Engineer: A phenylalanine on an acidic helix marks the site on this target, a thioredoxin-like fold domain-containing protein from Planctomycetota. The binder is a nanobody, numbered sequentially along its chain.

Target: MIIEIFGKQDCKLCESAKKKITHFLQKWDVKGNVQVVFRDMETEEGAAEGDFFDVFEIPSVLLKEDRDSVVARWDGQAPPSDELQRRLCA

Starting nanobody: QVQLQESGGGLVQAGGSLRLSCAGSGRTSELDVWAWFRQAPGKEREFVSSIRRIGGRTVYRDSVKGRFTIARDNAANAVYLQMNSLKPEDTAVYYCAAKQLGELKDYWGQGTQVTVSS

Predicted structure:
């Protein structure tokens, strides 16, 4: 599974979301099964991916499986920990 | 249900050109964004280009601007990627993708191999 976090460097909510997600992946011992990717929307690649996935707010967090199939997303917020746990640890 | 199928990949020398095609079947008329992504072995997938159904707005990864052109054929429910001035770093499996805006479901093809030899 892949967690993509769309944001930018001077975004405190984006940094908080990255830290929260990283913390819970380690706490749940699923870090080896889940890749976390940050998409910096101030870069060409991050902006282009944000456009395709219709990212209008930051942070936006997309949970993906199988070749970028989006199975859940949280826009303007980090995922609630219970929702993320249910999807990653079920 | 939507299915996407890529074609047009192959082996080409650096400086050469290829044209990729992505044909859609099923309920493709409601797909709002069509895109190409690529993935080289051992690397993350990366965005290449996209085109909007309405308005025709195109977006390109900076490293392919001026070399690649995306176009959509509404009548054929198909999207094309014209790749000119190819470089070895363009070597990857190229994937067609599409989605309806506001929906979680994305549709992906199986990929087509592009190999650029020096």
């Amino acid at each position: 599974m892949i967690i993509e976090i769309f944001g930018k460097q001077d975004c405190k909510l984006c940094e908080s979301a990255k830290k929260k997600i990283t913390h819970f992946l380690q706490k749940w011992d699923v870090k080896g099964n889940v890749q976390v990717v940050f998409r910096d929307m101030e870069t060409e690649e991050g902006a282009a991916e944000g456009d395709f996935f219709d990212v209008f707010e930051i942070p936006s967090v997309l949970l993906k499986e199988d070749r970028d199939s989006v199975v859940a997303r949280w826009d303007g917020q980090a995922p609630p920990s219970d929702e993320l746990q249910r999807r990653l640890c079920a | 249900q939507v299915q996407l199928q890529e074609s047009g990949g192959g082996l080409v020398q650096a400086g050469g050109s290829l044209r990729l095609s992505c044909a859609g079947s099923g309920r493709t008329s409601e797909l709002d964004v069509w895109a190409w992504f690529r993935q080289a072995p051992g690397k993350e997938r990366e965005f290449v280009s996209s085109i909007r159904r309405i308005g025709g707005r195109t977006v390109y990864r900076d490293s392919v601007k001026g070399r690649f052109t995306i176009a959509r054929d509404n009548a054929a429910n198909a999207v094309y990627l014209q790749m000119n001035s190819l470089k070895p770093e363009d070597t990857a499996v190229y994937y067609c993708a599409a989605k309806q805006l506001g929906e979680l479901k994305d549709y992906w093809g199986q990929g087509t191999q592009v190999t650029v030899s020096s």

Analyst: That phenylalanine is target F52, surrounded by binder V33, A35, F37, A97 and K99. Every structure and outcome here is a computer prediction, unconfirmed by experiment.

Engineer: Is D106->V, in the binder's CDR3, an upgrade?

Analyst: Yes, a predicted upgrade. The aspartate only grazes target F53, D68 and V70, whereas valine packs against target F52. Removing an acid from this largely hydrophobic spot probably helps. This design becomes the current lead.

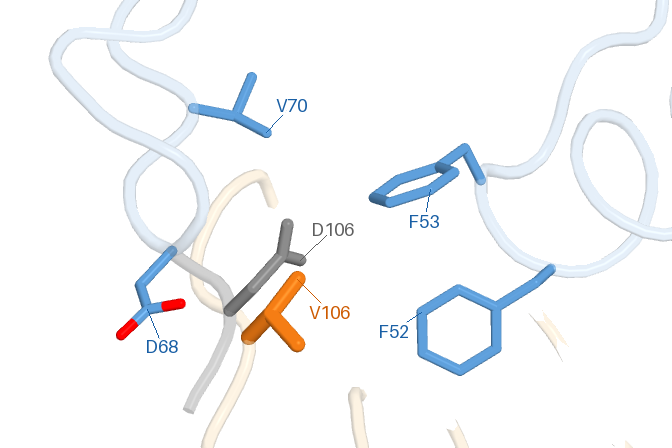
D106->V near target F52, F53, D68 and V70, with the old side chain gray, the new one orange and target residues blue. In every panel, a dashed line is a polar contact in that particular model; the text goes by what most predictions agree on, which may be fewer bonds.

Engineer: How does V33->G + R57->P look for binding?

Analyst: Poor; predicted binding deteriorates. In CDR1, glycine gives up most of valine's contact with target F52. In CDR2, proline loses arginine's salt bridge to target D51. Either loss could matter.

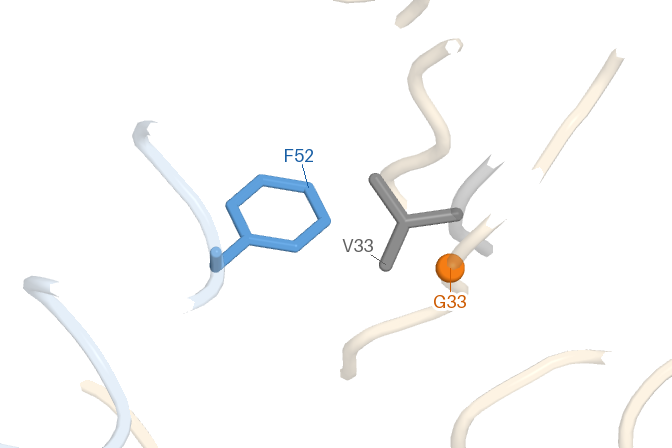
V33->G beside target F52.

Engineer: Does the A35->S + G102->R variant hold on to the target more tightly?

Analyst: Seemingly not; its modelled grip loosens sharply. In the current lead, CDR1's A35 rests on target F52, and CDR3's G102 makes a backbone hydrogen bond to target D54. The variant has no reliable placement, so contacts cannot explain the drop.

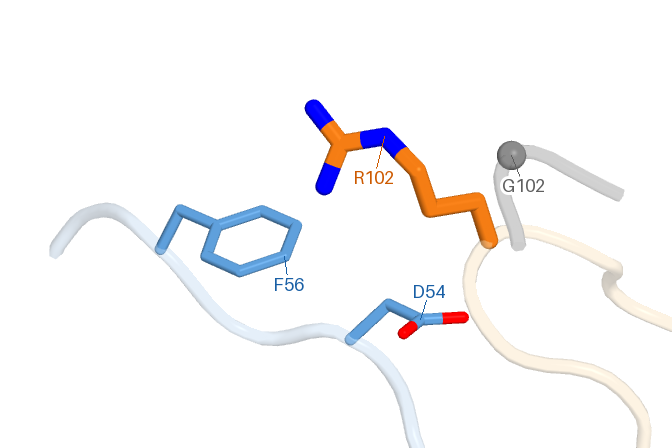
G102->R near target D54 and F56.

Engineer: Comment on whether R52->Y + V106->A favours or disfavours binding.

Analyst: It disfavours binding in the prediction. Tyrosine in CDR2 still hydrogen-bonds to target D51 but cannot replace arginine's salt bridge. Alanine still meets target F52, with less surface to offer. Lost charge and lost bulk are both plausible causes.

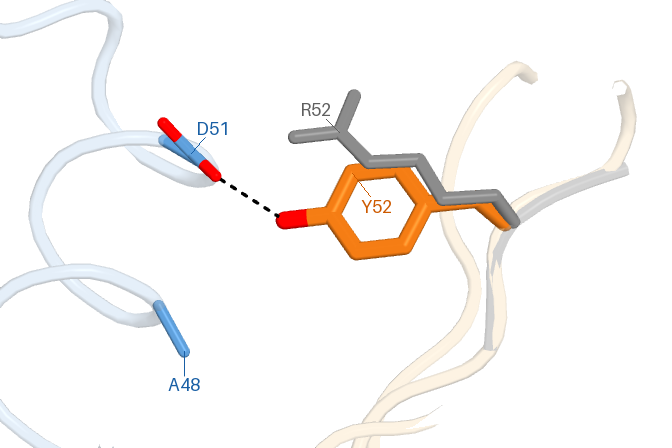
R52->Y near target A48 and D51, with the old binder laid onto the new pose.

Engineer: Is K99->P, in CDR3, an upgrade?

Analyst: No, more of a predicted sidegrade. Proline keeps the packing on target F52 and drops lysine's salt bridge to target D54. Gains elsewhere, including binder A97 against target F52, may compensate. The current lead keeps lysine.

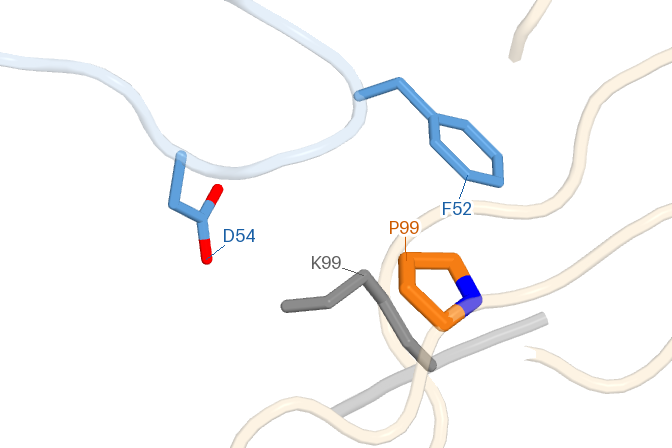
K99->P beside target F52 and D54.

Engineer: How does L101->F + L104->E, both in CDR3, look for binding?

Analyst: Very poor; computed binding deteriorates greatly. Phenylalanine lies against target D54 as leucine does, but glutamate leaves target A72 and R73 and only brushes V70. That lost packing is my suspect, though the pair cannot establish it.

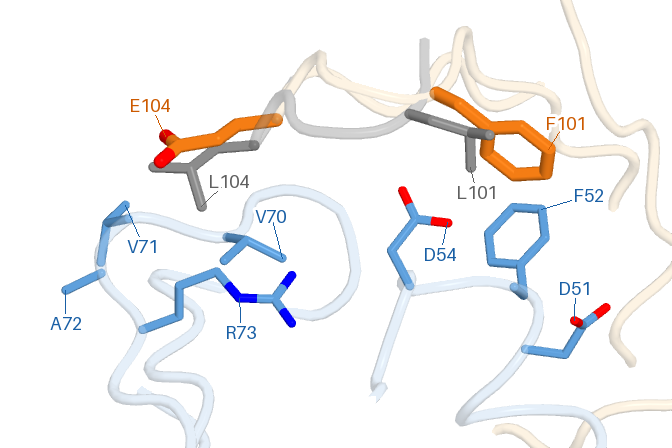
L101->F + L104->E near target D54, V70, A72 and R73.

Engineer: Does the A35->W + R57->H variant hold on more tightly?

Analyst: Seemingly not; its predicted grip is far looser, and no dependable pose emerges. Tryptophan may crowd target F52 where alanine fits, and mostly neutral histidine is unlikely to preserve arginine's salt bridge to target D51.

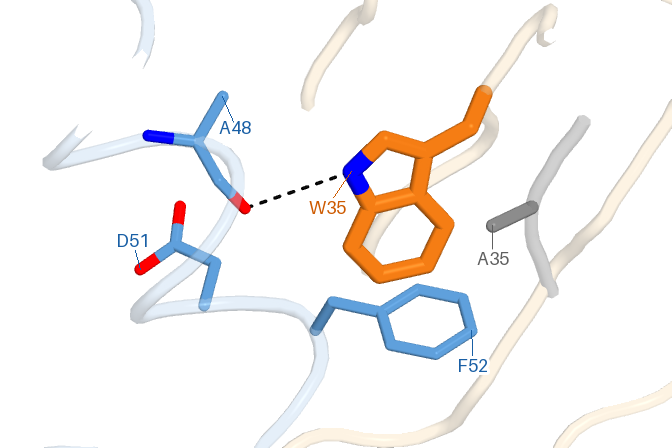
A35->W near target A48, D51 and F52.

Engineer: Comment on whether R57->P alone favours or disfavours binding.

Analyst: It disfavours modelled binding. The salt bridge to target D51 disappears with no stable contact in its place, and binder R52 loses its hydrogen bond to that aspartate's backbone. This substitution could therefore explain the earlier decline with V33->G, leaving glycine's effect unknown.

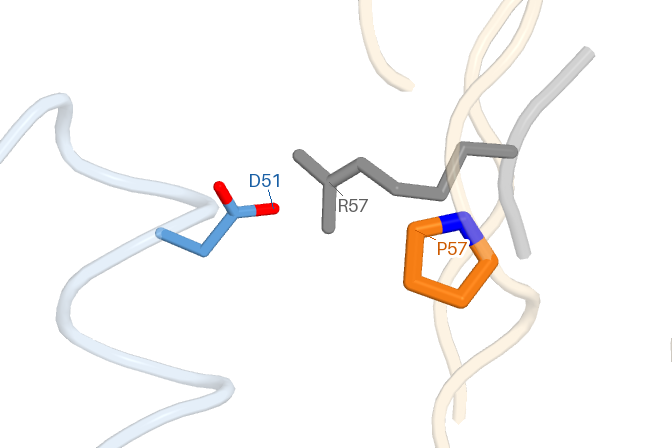
R57->P beside target D51.

Engineer: Is L104->V an upgrade?

Analyst: No, a large predicted downgrade. Valine settles on target V70 instead of A72 and R73. Binder L101 also loses target D54, and binder R52 its bond to the target D51 backbone. Being hydrophobic is apparently insufficient here without leucine's reach.

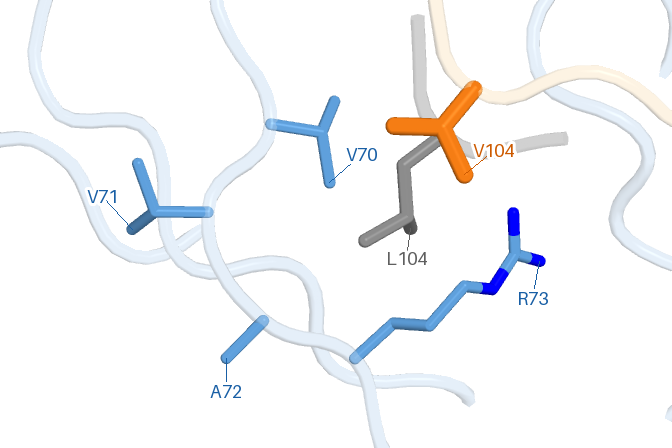
L104->V along target V70, V71, A72 and R73.

Engineer: How does K99->W look for binding?

Analyst: Very poor; expected binding falls steeply. Lysine contacts target F52 and D54, while the variant cannot be placed with confidence. Since proline is tolerated without a charge, tryptophan's bulk is the likelier problem.

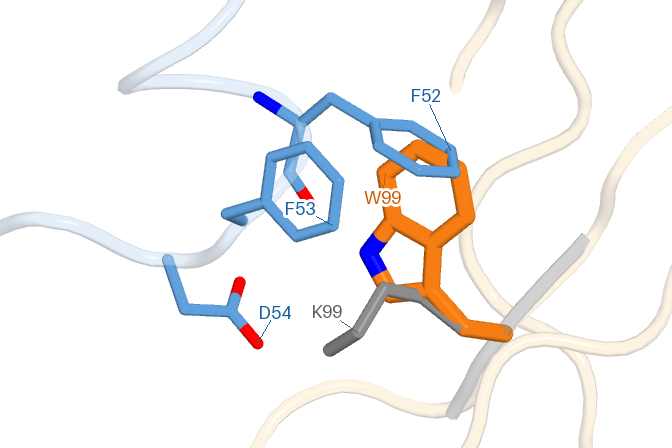
K99->W near target F52, F53 and D54, with the variant laid onto the earlier design's pose.

Engineer: Does the K99->R variant hold on more tightly?

Analyst: Seemingly yes, as modelled. Arginine retains the packing on target F52 and the salt bridge to D54, adding contact with target F53 and a hydrogen bond to the F52 backbone. Its longer reach and flat guanidinium group probably allow this, outweighing the like charge of nearby target R73. The current lead now carries D106->V + K99->R.

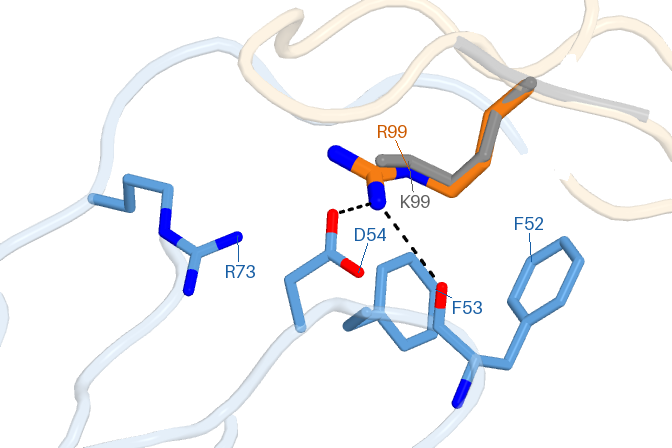
K99->R among target F52, F53, D54 and R73.

Engineer: Comment on whether L101->T + V106->T favours or disfavours binding.

Analyst: It favours predicted binding. Binder T101 still packs against target D54 and adds a hydrogen bond that leucine's side chain cannot make. Binder T106 keeps target F52 but no longer packs on F53. The new bond may explain the gain, although neither substitution is isolated. Both join the current lead.

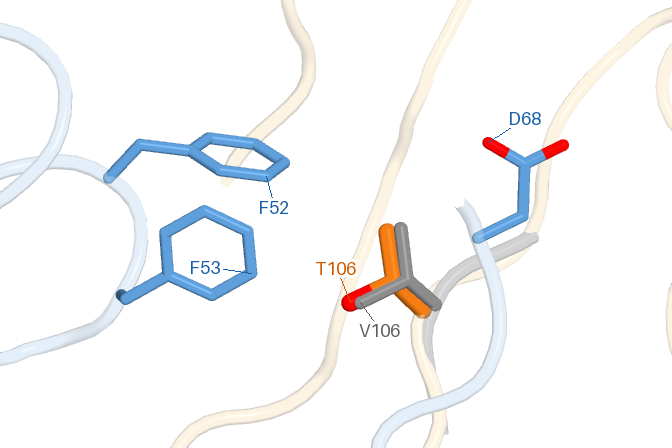
V106->T near target F52, F53 and D68.

Engineer: Is R57->F + R99->W an upgrade?

Analyst: No, a severe computed downgrade, with no trustworthy pose. Neutral rings replace arginines that pair with target D51 and D54. The result is consistent with the earlier declines for R57->P and K99->W.

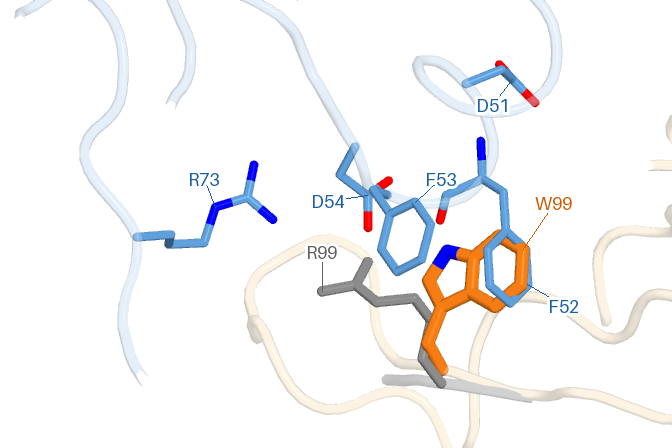
R99->W near target F52, F53 and D54, with the variant laid onto the earlier design's pose.

Engineer: How does R52->F + V59->I, both in CDR2, look for binding?

Analyst: Very poor; predicted binding deteriorates sharply. Phenylalanine touches target D51 but forfeits arginine's hydrogen bond to its backbone and the salt bridges to target D51 and D54. Isoleucine packs on target A48 and D51, where valine only skims D51. Extra packing seems unable to replace those polar links.

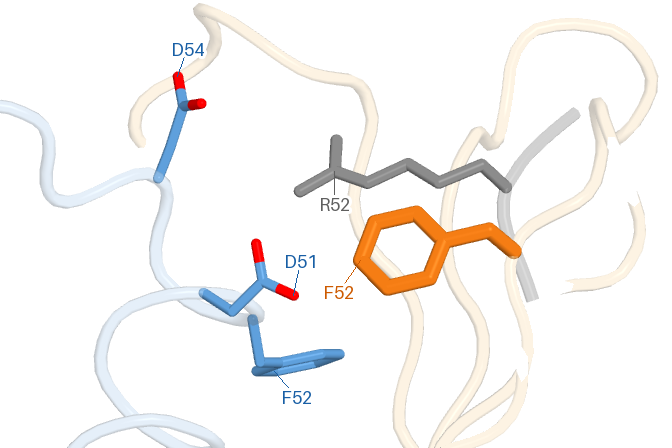
R52->F beside target D51, F52 and D54.

Engineer: Does the L104->R variant hold on more tightly?

Analyst: Seemingly not; its computed grip loosens greatly. Leucine lies along the target strand at V71, A72 and R73, which arginine merely grazes. Arginine has ample length, but its charge probably suits neither the nonpolar residues nor target R73.

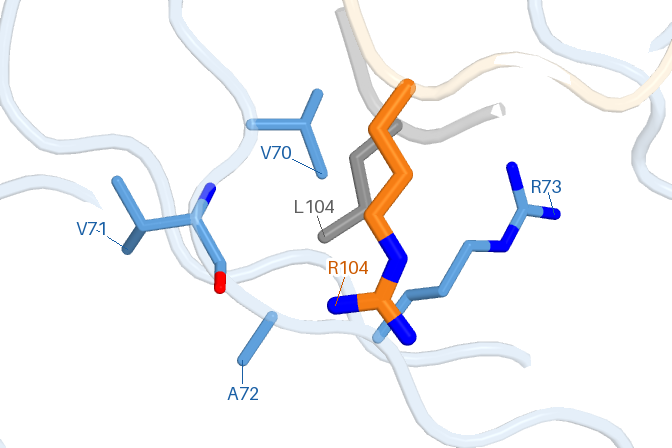
L104->R along target V70, V71, A72 and R73.

Engineer: Comment on whether R52->K + R99->S favours or disfavours binding.

Analyst: It strongly disfavours modelled binding. Lysine keeps the salt bridge to target D51 but not the backbone bond, while serine keeps target F52 but loses F53. Both salt bridges to target D54 vanish, the pose shifts, and binder R57 parts from target D51. The arginines may anchor the pose, but their shares cannot be separated.

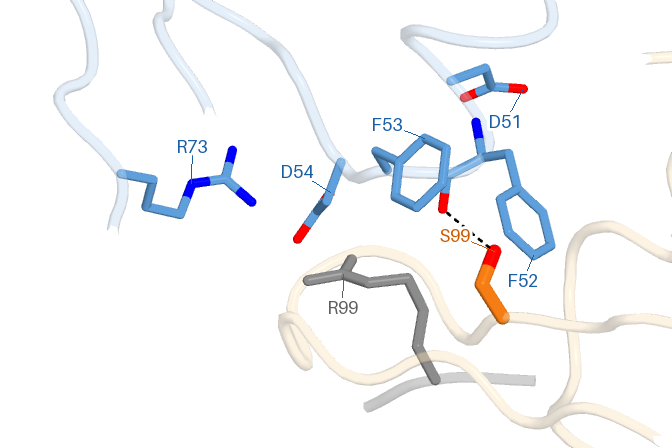
R99->S near target D51, F52, F53 and D54.

Engineer: Is R52->L + R99->P an upgrade?

Analyst: No, a large predicted downgrade, without a credible pose to inspect. Neither new side chain can reproduce the arginines' polar bonds to target D51, F52 and D54. Proline's earlier tie is only against lysine, and with binder R52 intact.

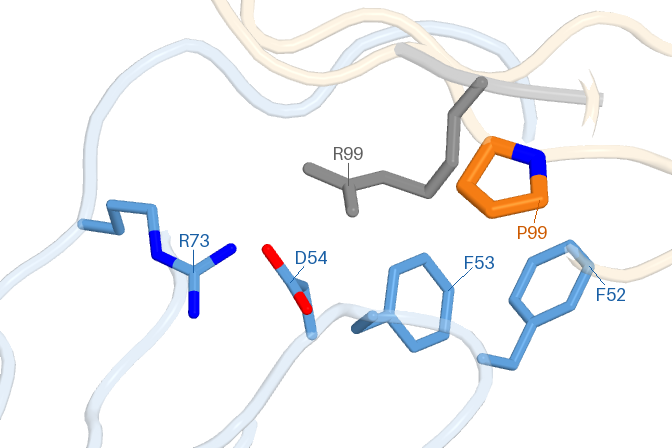
R99->P near target F52, F53, D54 and R73.

Engineer: How does L104->S look for binding?

Analyst: Very poor; expected binding drops heavily. Serine gives up leucine's packing on target V71, A72 and R73 and scarcely reaches V70. Taken with the other replacements here, this suggests a need for both length and nonpolar character.

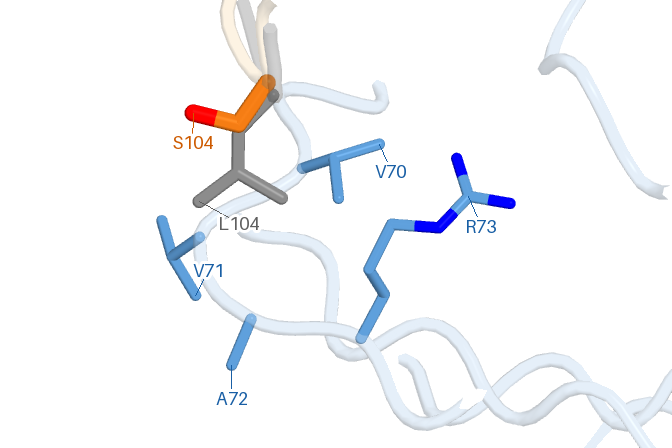
L104->S along target V70, V71, A72 and R73.

Engineer: Which design is best overall?

Analyst: The one carrying K99->R + L101->T + D106->T, all in CDR3. Its predicted binding is far better than the starting design's, and its interface is modelled with confidence.

Final nanobody: QVQLQESGGGLVQAGGSLRLSCAGSGRTSELDVWAWFRQAPGKEREFVSSIRRIGGRTVYRDSVKGRFTIARDNAANAVYLQMNSLKPEDTAVYYCAARQTGELKTYWGQGTQVTVSS

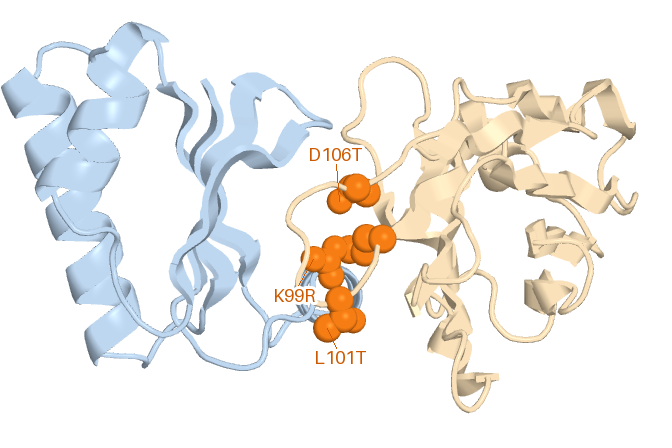
The whole final complex, with the target pale blue, the binder pale orange and side chains that differ from the start as orange spheres.

Engineer: What does this target want from a binder?

Analyst: The predictions favour enclosing target F52 while pairing with the acids on either side. Binder V33, A35, F37 and A97 line that enclosure, joined by a compact, uncharged threonine or valine at 106. Arginines at binder 52, 57 and 99 supply the salt bridges to target D51 and D54, with R99 also packing on both target phenylalanines. Threonine at binder 101 offers target D54 a hydrogen bond, and leucine at 104 covers the target strand from V71 to R73.

On the binder, the predictions argue against aspartate at 106, tryptophan at 99, proline at 57, and shorter or charged side chains at 104. Every design replacing binder R52 or A35 also fares worse, although always alongside a second substitution, so keeping both is the cautious choice.